Mutational analysis of a minibinder against a DUF1018 domain-containing protein

The target was a DUF1018 domain-containing protein from an unclassified Stygiobacter.

Target sequence: MKANYKQIQLIKIAQKKLGIDNDTKLEQYGFYGVTTSKDLTPEQADDLIASYERAGFVVYTQPKTDAELKNIEMYGVGKDKYRTLDSRSRDFARSSKLRKIEALWREASESKTDDSLRIFIQNKTGVSHITMLFNEQADSIITALEAMRDRKRERSKIKMRAAR

Starting binder sequence: MSKLEQMMKDLRLMQAEALADFLMQAEEEQAKKYFEQFAKDAKKMVKKLFSKKDAKKLSKEIDKLEEELWNDFMRELDDDDDDDRRRRRRRR

Predicted starting complex, target first:
């Protein structure tokens, strides 16, 4: 039983993002008794992916469950996500703001998905991805999302009082 | 580093991060569509921020990076980079 295409894809993406060279890849596969990622079992592939996540690789492969979203909201989006982008011109939003936007989206929106956030950003700014935001655009989005969150919280409080 | 050179460096980082994100979110066909749209929007951005001459240069770099990054990833995904069977065999 072998790892599926998506697991192999994630391994390759993580290796590229983490800058893992070929000798290191072979050593890591050797830990599982294989010489290629294609020979990993699904469990071994998940374990390798988890080791990359501990090294700073962040994985968002599908819509999150409510429990996962709650954990993200409590602990934030992965703290290393977008960090490579902090070497850009200071005109661009820093990774901390991008992570804040993702966290606020999951709290303030109903859909909570990355795809719906992309659409929201496109409607507000005209760009198709969070990584293109300048500081002032990111601040405007944060303000809008905080207002959405506050209105959602106020509706929740009114609903709770009415149900008493 | 000049503003033009800084933007070329920044674009590589942005396109690489966006590609990785799209591939984690979607299957290959849809991820390619998202990545193509990203490049289109990046070209619009540089047209607003730079002179016509510099924006044309950056737009060419964006197209080059789009093709380069996509092809590198697809080659790496299809390529068995862990395969000892690919040790050199020369036939005479």
């Amino acid at each position: 039983m072998k790892a599926n295409y998506k697991q192999i894809q994630l391994i390759k993406i993580a290796q590229k993002k983490l800058g893992i060279d070929n000798d290191t890849k072979l050593e890591q596969y050797g830990f599982y008794g294989v010489t290629t990622s294609k020979d990993l079992t699904p469990e071994q592939a998940d374990d390798l992916i988890a080791s990359y996540e501990r090294a700073g690789f962040v994985v968002y492969t599908q819509p999150k469950t409510d429990a996962e979203l709650k954990n993200i909201e409590m602990y934030g989006v992965g703290k290393d996500k977008y960090r490579t982008l902090d070497s850009r011109s200071r005109d661009f939003a820093r990774s901390s703001k991008l992570r804040k936007i993702e966290a606020l989206w999951r709290e303030a929106s109903e859909s909570k998905t990355d795809d719906s956030l992309r659409i929201f950003i496109q409607n507000k700014t005209g760009v198709s991805h969070i990584t293109m935001l300048f500081n002032e655009q990111a601040d405007s989005i944060i303000t809008a999302l905080e207002a959405m969150r506050d209105r959602k919280r106020e509706r929740s409080k009114i609903k709770m009082r009415a149900a008493r | 580093m000049s503003k033009l050179e800084q933007m070329m460096k920044d674009l590589r980082l942005m396109q690489a991060e966006a590609l990785a994100d799209f591939l984690m979110q979607a299957e290959e066909e849809q991820a390619k569509k998202y990545f193509e749209q990203f490049a289109k929007d990046a070209k619009k951005m540089v047209k607003k921020l730079f002179s016509k001459k510099d924006a044309k240069k950056l737009s060419k770099e964006i197209d080059k990076l789009e093709e380069e990054l996509w092809n590198d990833f697809m080659r790496e995904l299809d390529d068995d980079d862990d395969d000892d069977r690919r040790r050199r065999r020369r036939r005479r």

All structures and binding outcomes below are computed predictions, not measurements.

1. The starting design served as the reference until a mutant surpassed it. D10N altered the binder's Asp10, in helix 1, which lay against target Arg88 and Phe92 and hydrogen-bonded to the Ser89 backbone. The mutant was predicted to bind worse and was discarded. Asn10 retained only the Arg88 contact, suggesting that a charged carboxylate suited this backbone site, beside an arginine, better than a neutral amide.

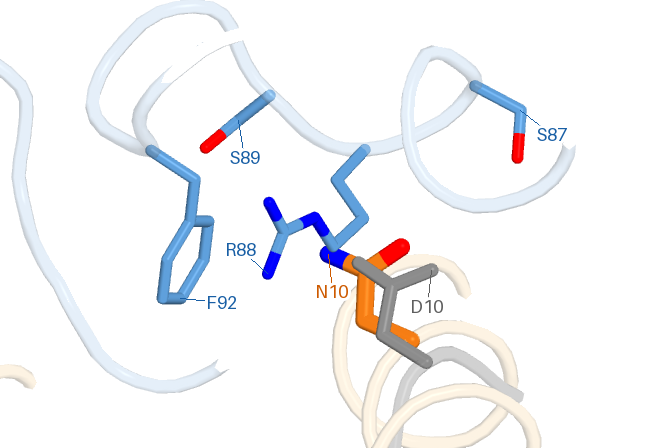
D10N near target Arg88, Ser89 and Phe92, with the old side chain gray, the new one orange and target residues blue. Here and below, any dashes link polar atoms that lie close in one sampled model; the text goes by what most predictions agree on, which may be fewer bonds.

2. D10Q changed the same aspartate, while F73E replaced a helix 3 phenylalanine resting on target Gln9 and Ile13. The result was a far weaker predicted binder, which was dropped. It could not be placed reliably on the target. Losing the aspartate or bringing a charge near Ile13 could each have been responsible.

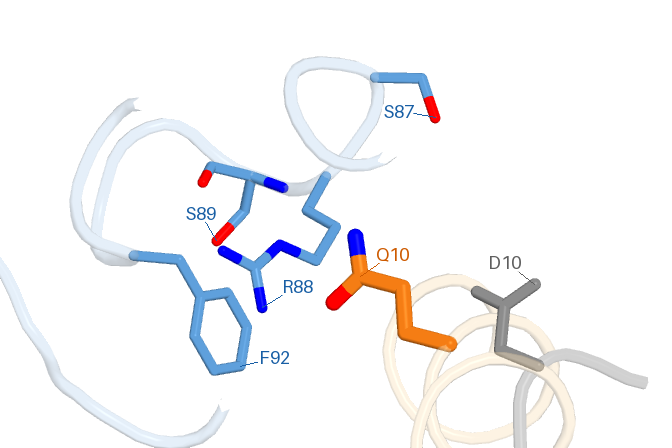
D10Q with target Ser87, Arg88, Ser89 and Phe92.

3. A18N and D41N were made together. Ala18, in helix 1, touched target His129; Asp41, in helix 2, hydrogen-bonded to the side chain and backbone of target Ser128 and contacted Met132. The pair greatly weakened the modelled interaction and was rejected. No dependable pose emerged, perhaps through crowding at His129 or poorer bonding to Ser128.

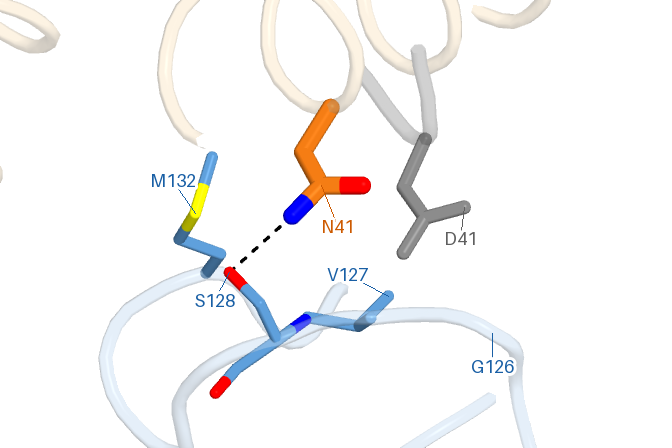
D41N with target Val127, Ser128 and Met132.

4. Q6T was combined with F73I. Gln6, in helix 1, only grazed target Ser87, Arg88 and Ser89, while Phe73 met Gln9 and Ile13. The predicted interaction was essentially unaffected, and the reference stood. Thr6 remained marginal, Ile73 touched target Tyr5 instead, and binder Asp81 lost its salt bridge to target Lys12. Neither original side chain appeared indispensable.

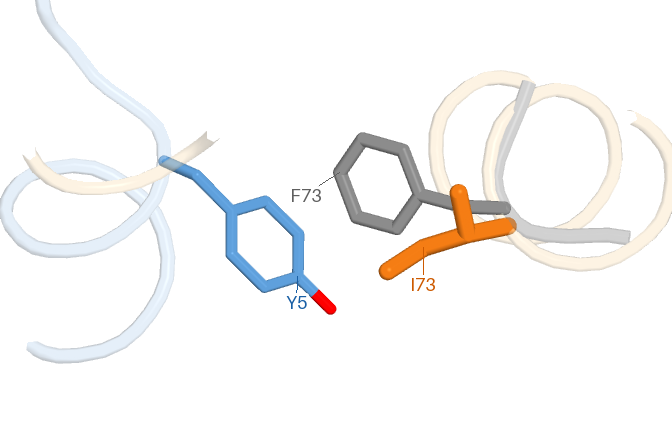
F73I near target Tyr5, with the old binder superimposed on the new pose.

5. F38R replaced a helix 2 ring that sat against target His129 and Met132. The mutant was predicted to bind far worse and was set aside. Its position on the target was uncertain. A flexible, charged arginine was probably a poor substitute for an aromatic surface covering histidine and methionine.

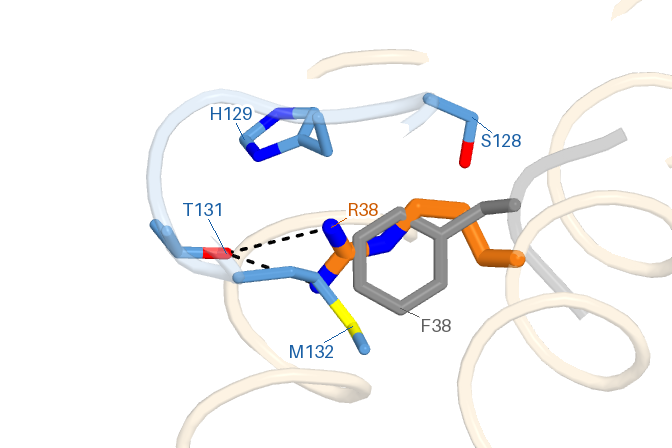
F38R with target Ser128, His129 and Met132.

6. A42Y enlarged a helix 2 alanine at the fringe of target Met132, and F73R replaced the ring beside target Gln9 and Ile13. These substitutions gave a weaker predicted binder and were not kept. Tyr42 reached Met132, but Arg73 found no stable partner. The binder also lost its backbone hydrogen bonds to target Lys6 and the salt bridge from Glu76 to target Lys16. Arginine may have been unwelcome near these lysines, although its effect was not isolated.

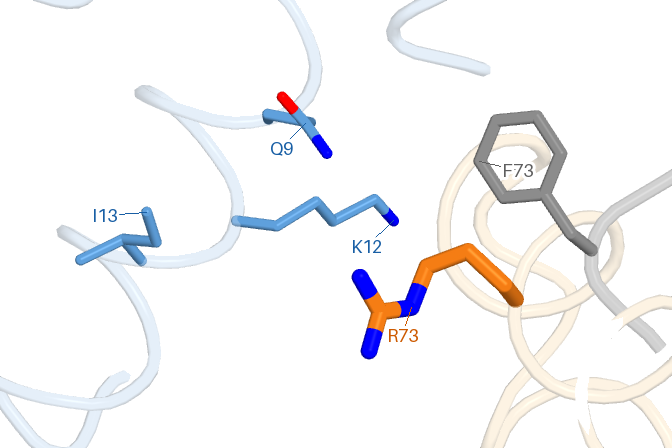
F73R with target Gln9, Lys12 and Ile13.

7. L23I altered a helix 1 residue whose backbone hydrogen-bonded to target Lys6, and D41L removed the carboxylate bonded to target Ser128. Together they sharply weakened the computed interaction and were discarded. The complex could not be modelled with confidence. Leucine cannot reproduce the aspartate's hydrogen bonds, but the branched isoleucine may also have disturbed the helix.

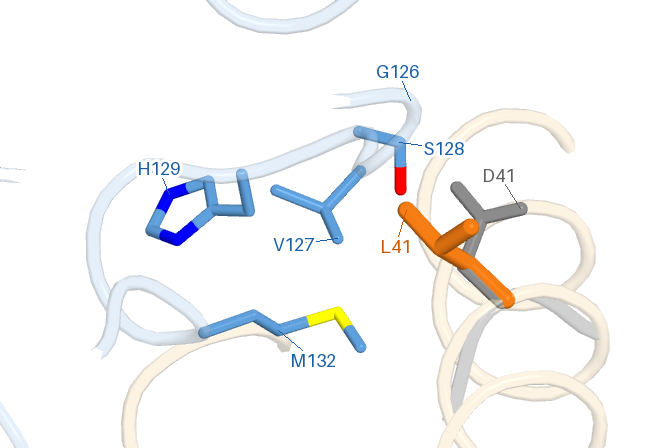
D41L near target Ser128, His129 and Met132, with the mutant superimposed on the earlier design's pose.

8. D10L placed leucine where the aspartate met target Arg88, Ser89 and Phe92. The predicted interaction suffered severely, and the reference was retained. No reliable pose was found. Together with D10N, this single mutation suggested that the site needed a charged hydrogen-bond acceptor, for which hydrophobic bulk could not compensate.

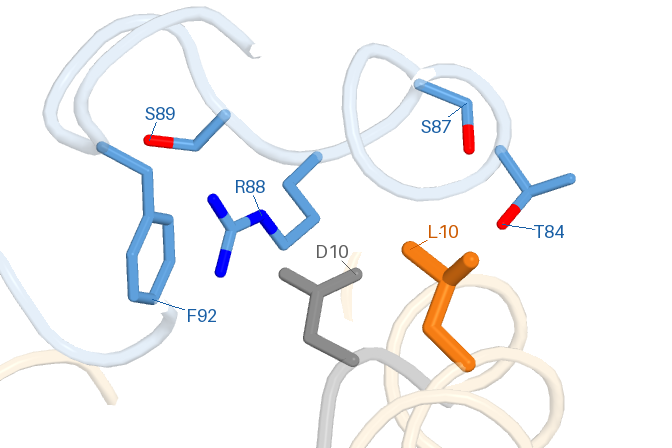
D10L with target Arg88, Ser89 and Phe92.

9. L13D and M24Y both fell in helix 1. Leu13 skimmed target Thr84, Leu85, Ser87 and Arg88, while Met24 nestled against target Leu10, Ile13 and Phe57. The mutant was predicted to bind much worse and was abandoned. Its placement was unresolved. Tyrosine may have been too large for its site, or the new aspartate may have destabilized the helix.

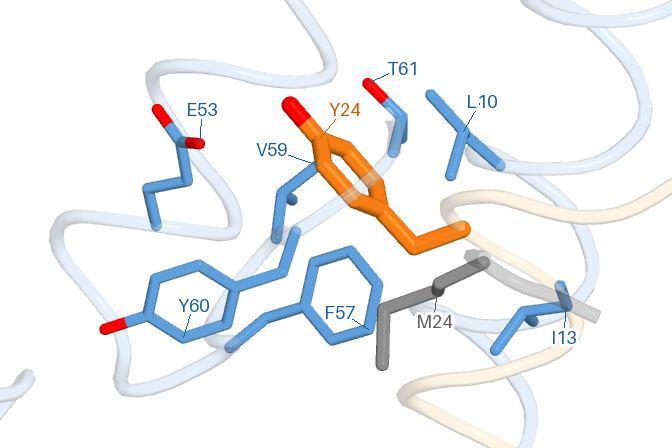
M24Y near target Leu10, Ile13 and Phe57, with the mutant superimposed on the earlier design's pose.

10. E76D shortened a helix 3 glutamate that formed a salt bridge with target Lys16. The change yielded a stronger predicted binder, which became the reference. Asp76 kept that bridge, binder Asp21 gained one to target Lys17, and Asp80 replaced Asp81 as the partner of target Lys12. The benefit may have come from this rearrangement of neighbouring charge pairs.

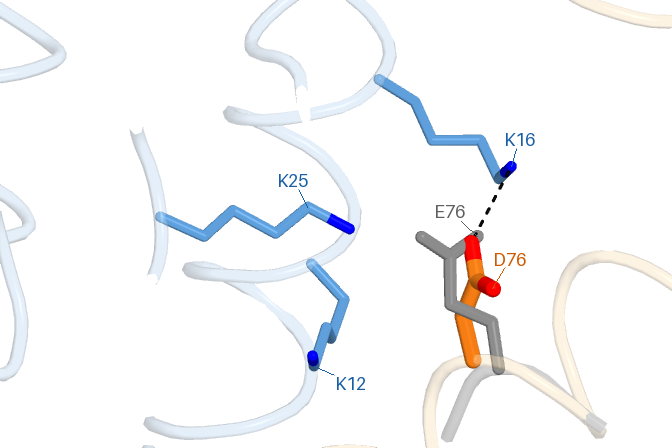
E76D with target Lys12, Lys16 and Lys25.

11. M45P changed a helix 2 methionine lying on target Phe92 and Phe134. It greatly weakened the modelled interaction and was rejected. Pro45 touched only Phe134, and although binder Asp41 reached target Val127, helix 3 lost contacts with target Ile8 and Gln9. Proline probably both distorted the helix and left the aromatic patch underfilled.

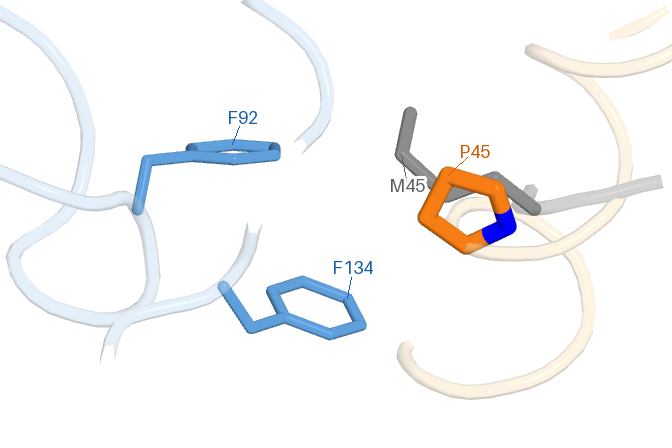
M45P with target Phe92 and Phe134.

12. F22L replaced a helix 1 phenylalanine in contact with target His129. The computed interaction was about unchanged, so the reference stayed. Leu22 preserved the contact, suggesting that an aliphatic side chain sufficed. Losses elsewhere, including the bridge from binder Asp21 to target Lys17, carried no evident net cost.

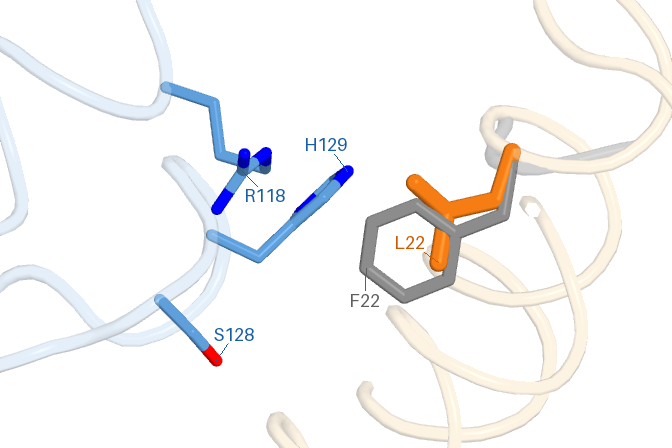
F22L with target Arg118, Ser128 and His129.

13. M24N was paired with D81N. Met24 now rested on target Ile13 and Phe57, while Asp81, in helix 4, had no persistent partner. The mutant was predicted to bind about as well as the reference and was not adopted. Asn24 touched target Leu10 and Val59 and hydrogen-bonded to the backbone of Val58 and Tyr60; Asn81 only brushed target Thr36 and Lys38. The new bonds may have been offset by losses along helix 3.

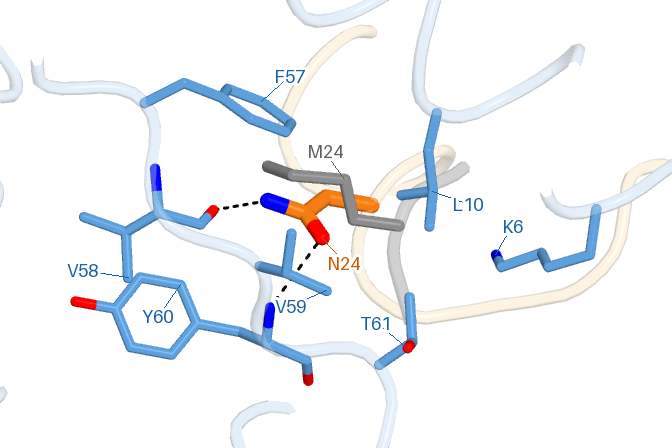
M24N with target Leu10, Val58, Val59 and Tyr60.

14. D21M and M45F were introduced together. Asp21, in helix 1, bridged to target Lys17 and hydrogen-bonded to Tyr82 and His129, while Met45 contacted target Phe92 and Phe134. The outcome was a stronger predicted binder, and it became the reference. Met21 lay against target Tyr60, Lys81 and Tyr82, and Phe45 added target Met132 to the existing aromatic contacts. Binder Glu17 also gained a hydrogen bond to target Thr84. Broader nonpolar contact plausibly outweighed the lost polar bonds, but neither mutation could be credited alone.

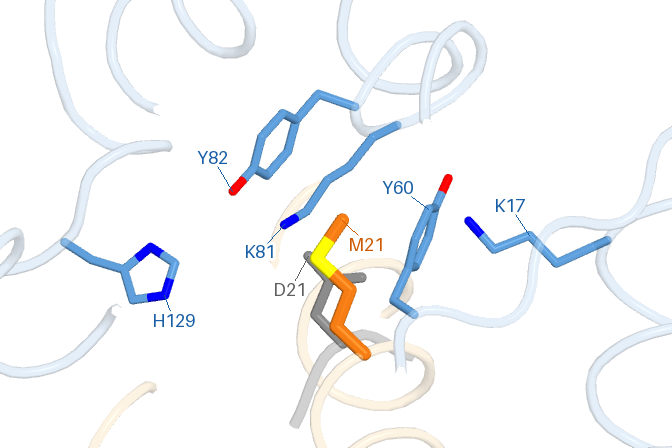
D21M with target Lys17, Tyr60, Lys81, Tyr82 and His129.

15. M24Q replaced the methionine, by then touching target Ile13, Phe57, Val59 and Tyr60, and D76E restored glutamate in place of the aspartate bridged to target Lys16. The pair strengthened the modelled interaction and was carried forward. Gln24 hydrogen-bonded to the backbone of target Val58 and Tyr60, contacted Leu10, Val59 and Tyr60, and bonded to Lys6 through its own backbone. Glu76 lay along target Lys12 and Lys16 and bridged to Lys25. An amide apparently suited the exposed loop backbone, and the longer acid reached a different lysine, though their contributions were not separated.

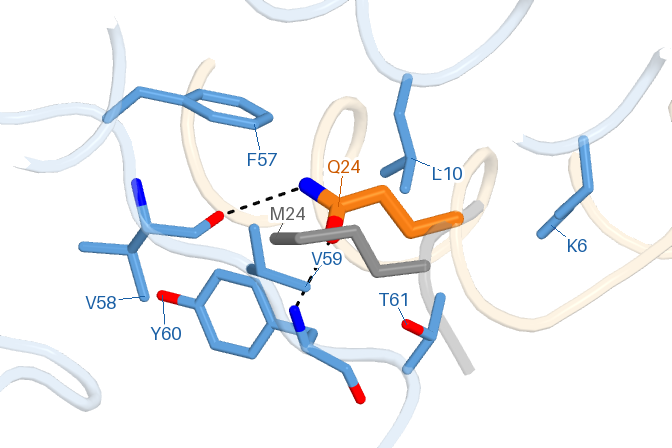
M24Q with target Lys6, Leu10, Val58, Val59 and Tyr60.

16. L13F enlarged the leucine now contacting target Ser87, and E76D again shortened the acid bridged to target Lys25. The predicted interaction suffered greatly, and the reference was kept. Phe13 still touched Ser87, while Asp76 returned to target Lys16, and binder Asp79 also lost its bridge to Lys25. Because E76D had helped earlier, either phenylalanine fitted poorly or the preferred acid length depended on the surrounding design.

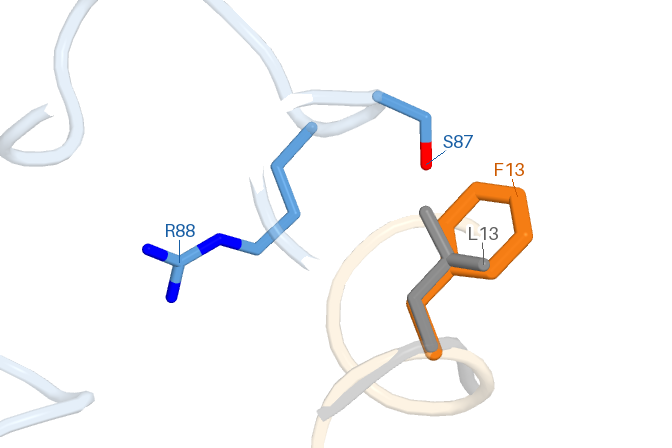
L13F with target Ser87 and Arg88.

17. A20S changed a helix 1 alanine touching target Lys17, and F73M replaced the ring now lying along target Lys16 and Lys17. The mutant was predicted to bind much like the reference and was not retained. Ser20 kept its contact, and Met73 met target Ile13 and Lys16, although binder Asp72 and Asp79 lost salt bridges. As with isoleucine earlier, another nonpolar residue seemed adequate at position 73.

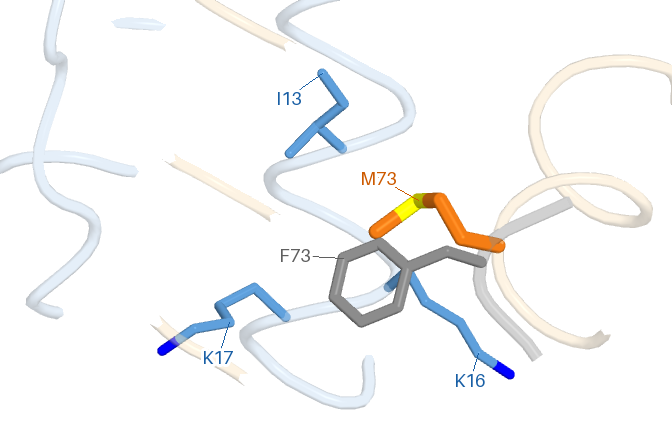
F73M with target Ile13, Lys16 and Lys17.

18. L23V shortened a leucine that had come to rest on target Ile13. This gave a weaker predicted binder, which was discarded. Val23 still touched Ile13, but binder Phe73 moved from target Lys16 and Lys17 toward Ile13, and Asp72 lost contact with Lys16. The smaller, β-branched residue may have supported the neighbouring helix 3 less well.

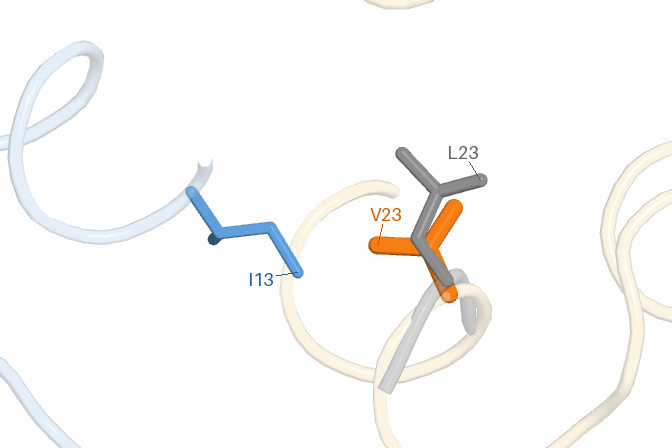
L23V with target Ile13.

The best design overall was mutant 15, which was predicted to bind far better than the starting design. It carried D21M, M24Q and M45F, position 76 having returned to glutamate.

Final binder sequence: MSKLEQMMKDLRLMQAEALAMFLQQAEEEQAKKYFEQFAKDAKKFVKKLFSKKDAKKLSKEIDKLEEELWNDFMRELDDDDDDDRRRRRRRR

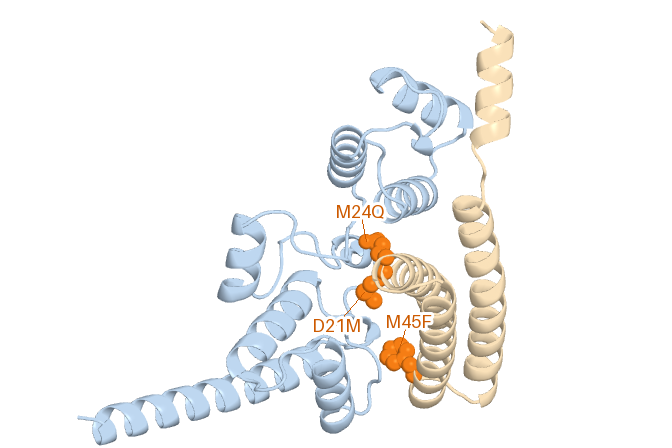
The final complex, with the target pale blue, the binder pale orange and side chains differing from the start shown as orange spheres.

The predictions favored a nonpolar face over target Phe92, His129, Met132 and Phe134, supplied by binder Met7, Met14, Phe38, Phe45 and Leu49. Beside it they favored Asp10 at the target's Ser89 backbone and, less certainly, Asp41 at Ser128. Around target Tyr60, the preferred design used Met21 for nonpolar contact, Gln24 to bond with the loop backbone, and Glu17, which also paired with target Lys17. Leucine was preferred to valine at position 23, against target Ile13. Acids at binder positions 72, 76 and 79 to 81 complemented target Lys12, Lys16, Lys25 and Lys38, while positions 22 and 73 tolerated other nonpolar residues.

The predictions argued against neutralizing Asp10 or placing arginine at position 38, proline at 45 or valine at 23. Charge at position 73, loss of Asp41, asparagine at 18, tyrosine at 24 or 42, and aspartate or phenylalanine at 13 also accompanied weaker predicted binding, but only in double mutants, so those cautions remained provisional.